Side-chain swaps in a minibinder against a HicA toxin

The target is an addiction module toxin of the HicA family.

Target sequence: MPKLPQVKARELVKVVLRLGFTFRDQSGSHAIYMHPDGRRTTIPIHPAQVIGIGLLTKIIKRDLRVGRDEFIKLLKD

Starting minibinder: SKLAKKIMKKIKKGKKTIKDRKKFLRLAKKLIKQFMKEGPYSEDDLVDILDELIDQMDDEEVDELADFVDKLQ

Folding the sequences together gives this model.
Amino acid sequence: MPKLPQVKARELVKVVLRLGFTFRDQSGSHAIYMHPDGRRTTIPIHPAQVIGIGLLTKIIKRDLRVGRDEFIKLLKD
Amino acid sequence: SKLAKKIMKKIKKGKKTIKDRKKFLRLAKKLIKQFMKEGPYSEDDLVDILDELIDQMDDEEVDELADFVDKLQ
Repeated sequence: MPKLPQVKARELVKVVLRLGFTFRDQSGSHAIYMHPDGRRTTIPIHPAQVIGIGLLTKIIKRDLRVGRDEFIKLLKD
Repeated sequence: SKLAKKIMKKIKKGKKTIKDRKKFLRLAKKLIKQFMKEGPYSEDDLVDILDELIDQMDDEEVDELADFVDKLQ
């Protein structure tokens, strides 16, 4: 099983944009991204901030609904 | 790891036997805390444990658990 690397907010934003999400709004220290199909995710605005494993797991599984392998591939492309 | 497998067995038992949402969330937090404090752990094992726990949770419970995990580091 491939290891999930440490992910910064900047890197997560690149992945969600590649998945077709677009920036919609900012709520405090977090940015809201939405997809035309109704998916929504919220990402810290500081680009160098490391995303905690709890938040990252929730984003991948519940917000983006992609497999870990697909996420890692998009992250490294 | 041995600890990850032990924790995973308890999660699967709890998923079958605990129907109260608040009780299951409390168990999830207890097991995560035990896992993260009792020994060295890999992040892959932590992610596998989280994946198993959140399958039966609603979005508010998942948000609460994710925040709990991240505050533990």

All structures and binding effects described here are computed predictions, not measurements.

1. It would seem that D44→E leaves predicted affinity where it was. In the binder's third helix, D44 rests against target K3 and hydrogen-bonds to the backbone of target L4. The longer glutamate gives up both contacts and only grazes target M1 and R68, apparently at little cost. The starting design remains the incumbent, the best so far.

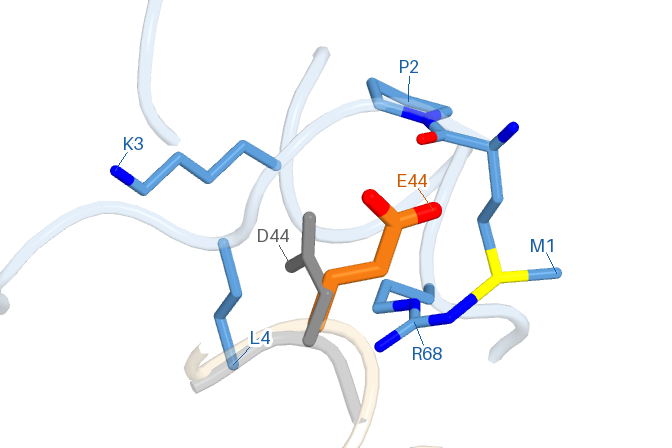
D44→E near target K3, L4 and R68, with the old side chain gray, the new one orange and target residues blue. Only one of the repeated predictions is pictured each time, with dashes for its possible hydrogen bonds; the text goes by what most predictions agree on, which may be fewer bonds.

2. Honestly, the variant with D51→S and D58→S looks like an improvement in predicted binding. Position 51, in helix 3, trades a backbone hydrogen bond to target K61 for glancing contact with target T57 and K61, while loop position 58 still just brushes target R62. Binder D44, V47 and D55 each lose an interaction too, so the contacts don't explain the gain. Thinning a crowded acidic surface may help, but neither swap is isolated. Both carry forward.

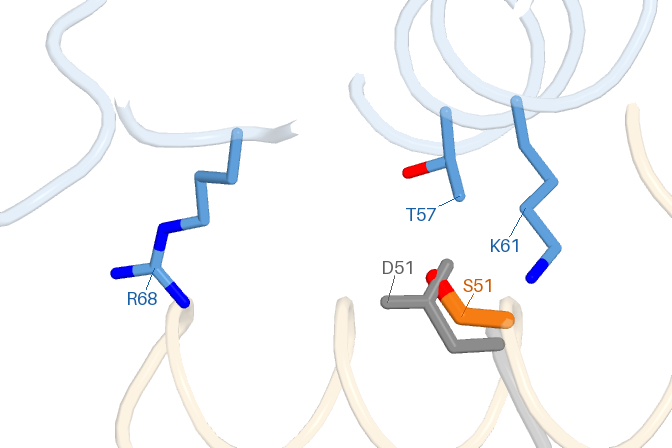
D51→S beside target T57, K61 and R68.

3. For I54→K with D70→L, the computed verdict is strongly detrimental. In the incumbent, binder I54 lies against target K61, while D70, in helix 4, hydrogen-bonds to the backbone of target I53, G54 and L55. These begin a target helix, where exposed amides suit a carboxylate. The variant has no reliable docked position. Losing that helix cap is a plausible cause, though a lysine beside target K61 and R62 could also hurt. Neither swap is kept.

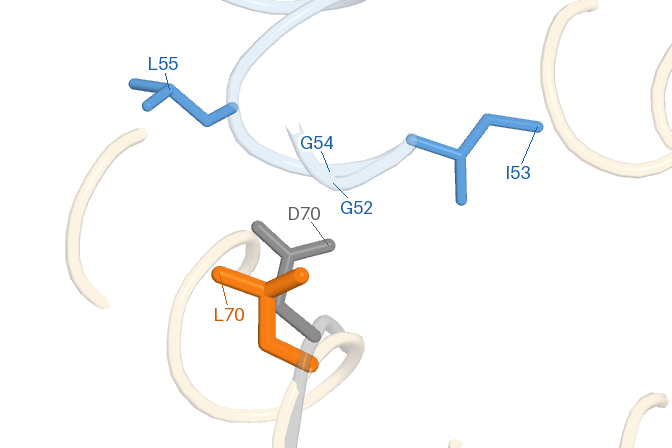
D70→L near target G52 through L55, with the variant laid onto the earlier design's pose.

4. Applied to the incumbent, L27→F with V47→A is predicted to favor binding. Binder position 27, in helix 2, makes no lasting target contact with either side chain, so any effect there is probably through the fold. In helix 3, alanine keeps valine's contact with target I53. Binder D44 regains its hydrogen bond to target L4, and D55 its salt bridge to target K61. Perhaps the helix seats better, though the credit belongs to the pair. Both join the incumbent.

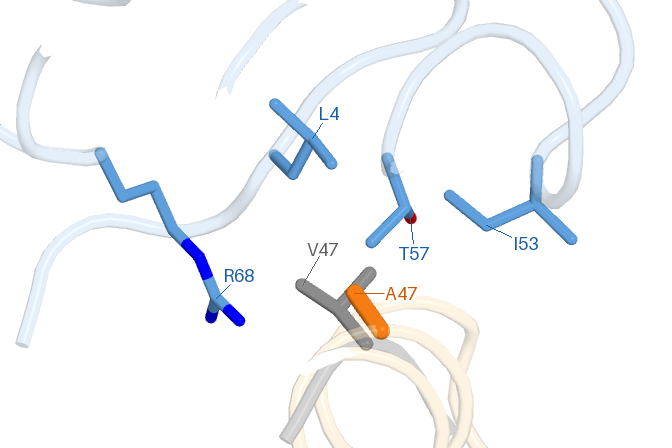
V47→A among target L4, I53, T57 and R68.

5. There is reason to expect that D44→T with M57→L makes binding neither stronger nor weaker. Threonine keeps the hydrogen bond to target L4 but loses aspartate's contact with target K3 and its salt bridge to R68. Binder loop residue 57 bonds to target R62 through its backbone, which leucine does as well. Binder I54 picks up target T57 and K58, possibly offsetting the losses. The incumbent stands.

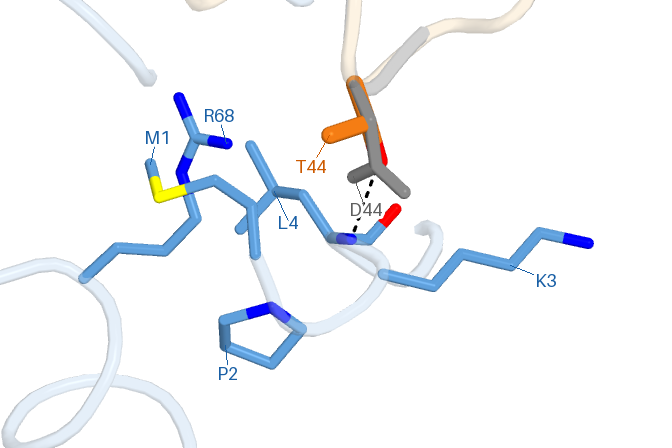
D44→T beside target K3, L4 and R68.

6. For the S51→D variant, modelled affinity declines sharply. The restored aspartate forms a salt bridge with target R68, while binder D44 loses its own bridge to that arginine. The acids may be competing for one partner, adding charge to an acidic helix for no net pairing. This swap comes alone, so it does show that serine is preferred here, and S51 stays.

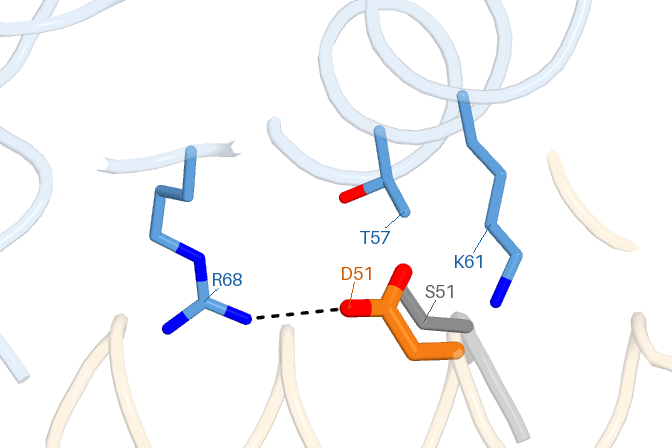
S51→D near target T57, K61 and R68.

7. It would seem that D63→L leaves predicted affinity much lower. In the incumbent, this helix 4 aspartate only skims target K58. Leucine packs against that lysine, and binder D44 gains packing with target R68, so contacts alone don't account for the drop. A likely reading is that a nearby negative charge serves the lysine better than a hydrophobic neighbor does. The binder keeps D63.

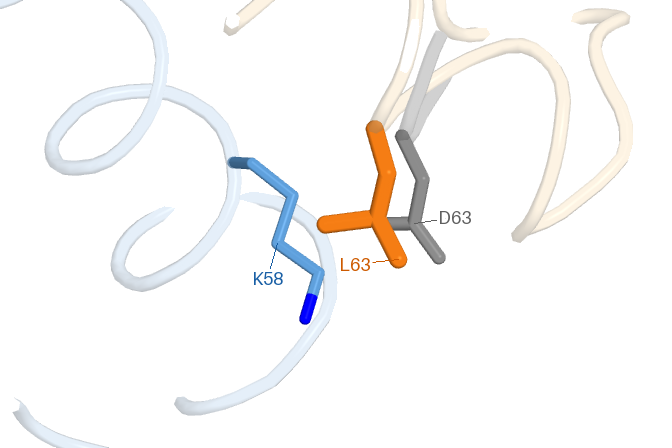
D63→L next to target K58.

8. Frankly, D48→H with S51→D looks like a step backward in the prediction. In helix 3, histidine replaces the salt bridge to target R68 with a hydrogen bond and packing. Binder D51 now engages target K61 through a salt bridge, packing and a backbone hydrogen bond. The richer contacts don't pay off; the lost charge pair, the returning aspartate or both could be responsible. Both swaps are dropped.

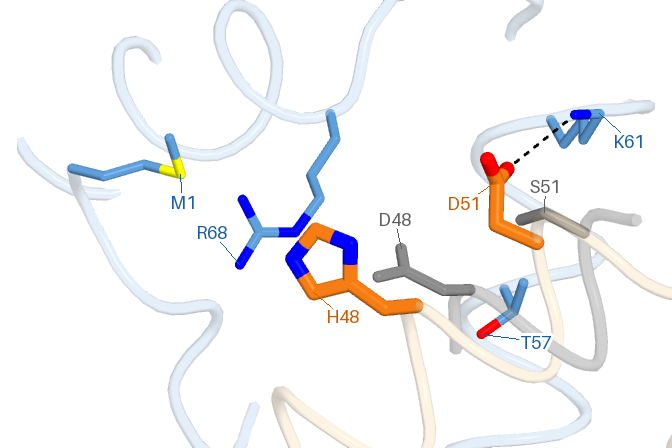
D48→H and S51→D with target M1, T57, K61 and R68.

9. The computed verdict on I54→F is beneficial. Isoleucine, late in helix 3, leans only on target K61, whereas the ring spreads across target T57, K58 and K61 and retains the backbone hydrogen bond to R62. Binder S51 also gains a hydrogen bond to target K61. Lysines have long hydrocarbon stems beneath their charges, and the ring probably covers those more fully. F54 enters the incumbent.

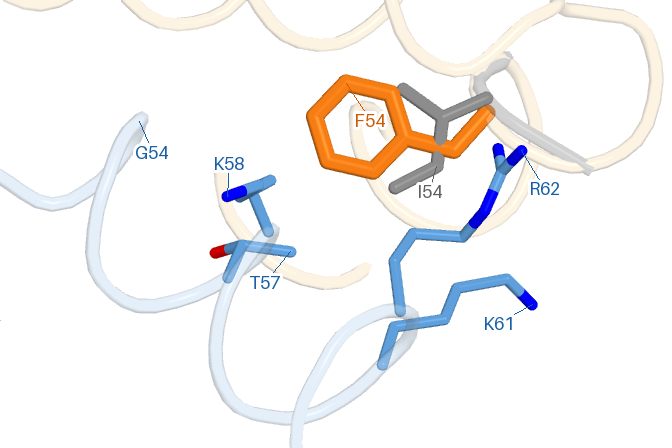
I54→F among target T57, K58, K61 and R62.

10. Applied to the incumbent, D70→V is predicted to disfavor binding heavily. Valine's side chain cannot accept the hydrogen bonds that aspartate takes from the backbone of target I53, G54 and L55, and the binder can no longer be placed with confidence. With nothing else changed, this points to the helix cap as an anchor. D70 stays.

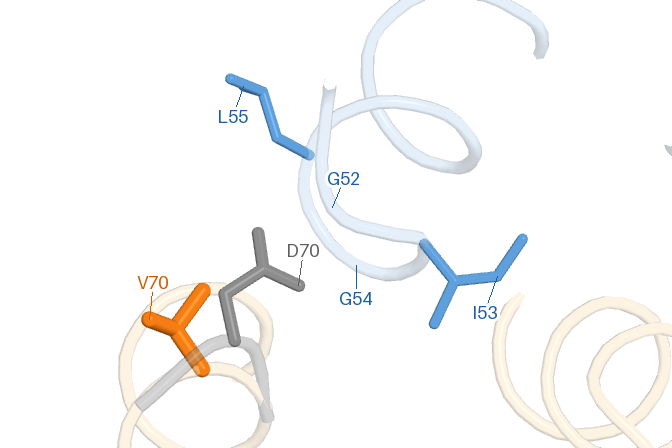
D70→V beside target G52, I53, G54 and L55.

11. There is reason to expect that S51→D with D59→E makes binding weaker. Binder residue 51 still touches target K61 but loses its hydrogen bonds there, and again takes target R68 at the expense of binder D44. In helix 4, E59 preserves the salt bridge to target R62 but comes near the target's own D63, a like charge. Either swap could contribute, and neither is kept.

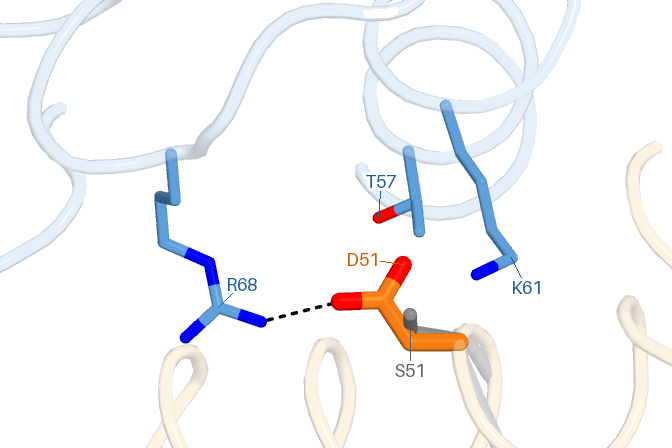
S51→D with target T57, K61 and R68.

12. For the A47→L variant, predicted affinity holds steady. Leucine maintains the contact with target I53 and reaches target R68, while binder D44 adds packing against target L4. There appears to be room for a larger hydrophobic side chain, but no clear reward for filling it. The incumbent retains alanine.

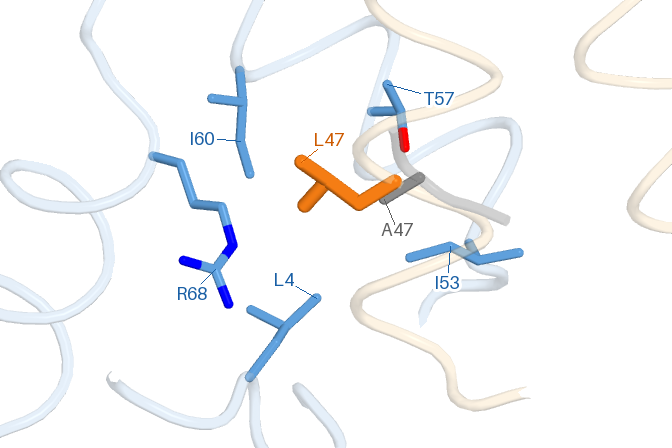
A47→L among target L4, I53, T57, I60 and R68.

13. It would seem that E43→I with D70→Y leaves computed affinity far lower. In helix 3, isoleucine lies against target I53 just as glutamate does. Tyrosine, however, abandons the helix cap and finds no stable contact. Binder V62 loses target R62, and binder D63 loses the salt bridge it now makes with target K58, although binder L50 gains target I53. Position 70 is the likelier culprit given the valine result, but it isn't isolated here. The incumbent is unchanged.

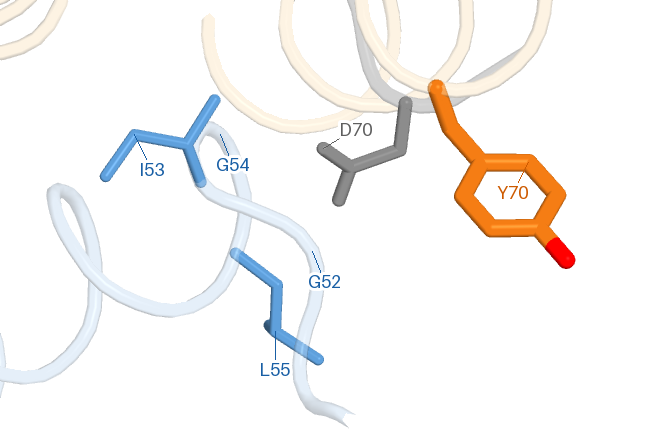
D70→Y near target G52 through L55.

14. Honestly, the D70→N variant looks like a long step backward in predicted binding. Asparagine is nearly aspartate's size and can hydrogen-bond, yet it holds none of the contacts with target G52 through L55 steadily. That suggests the charge itself matters, as one would expect at the partially positive amino end of a helix. Aspartate is retained.

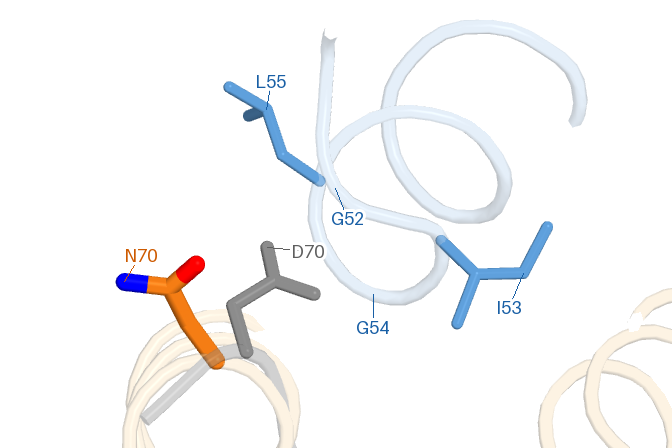
D70→N beside target G52, I53, G54 and L55.

15. For D48→A with D55→G, the predicted verdict is detrimental. These helix 3 aspartates pair with target R68 and K61, respectively, and neither replacement keeps a lasting contact. Binder S51 also loses a hydrogen bond to target K61. The missing salt bridges are the natural explanation, though glycine may also loosen the helix, and the two swaps can't be separated. Both aspartates stay.

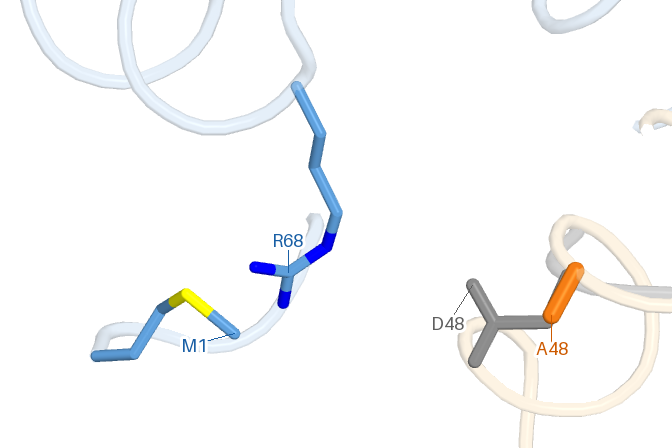
D48→A near target M1 and R68.

16. Applied to the incumbent, E43→W with A47→E strongly disfavors modelled binding. Tryptophan keeps target I53 and adds target Q6. Glutamate leaves I53 for target T57 and a salt bridge to R68, and binder S51 gains packing on target K61. These additions don't explain the loss. Possibly a carboxylate is costly in a partly hydrophobic spot between binder D44 and D48, though the bulky tryptophan may share the blame. Neither swap carries forward.

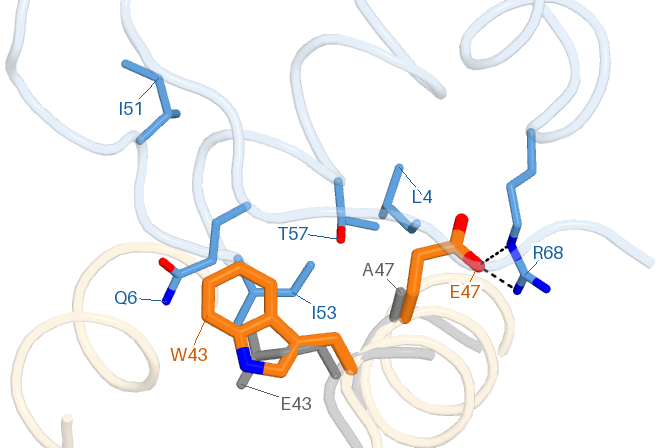
E43→W and A47→E among target Q6, I53, T57 and R68.

The best design overall is variant 9, which carries L27→F, V47→A, D51→S, I54→F and D58→S. It is predicted to bind far better than the start, with a confidently modelled interface.

Final sequence: SKLAKKIMKKIKKGKKTIKDRKKFLRFAKKLIKQFMKEGPYSEDDLADILSELFDQMSDEEVDELADFVDKLQ

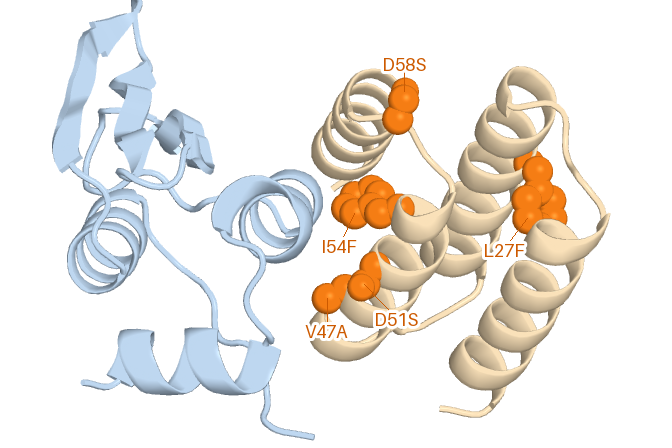
The final complex, with the target pale blue, the binder pale orange and side chains that differ from the start as orange spheres.

Above all, the predictions favor an aspartate at binder position 70, capping the target helix that begins at I53. Every variant lacking it fares far worse, even with asparagine. They also favor phenylalanine at binder position 54, lying across target T57, K58 and K61. Near target I53, binder position 47 does about equally well with alanine or leucine, alongside the packing supplied by binder E43, L46 and L50.

Around that core, the favored design meets the target's basic residues with acids: binder D44 and D48 pair with target R68, D55 with target K61, D59 with target R62, and D63 with target K58. Binder position 44 tolerates some change, whereas leucine at 63 and the joint removal of the acids at 48 and 55 are disfavored. More acid is not automatically better, however. The predictions prefer a small, neutral serine to aspartate at 51, disfavor glutamate at 47 together with tryptophan at 43, and give no reason to trade an existing charge pair for extra contact.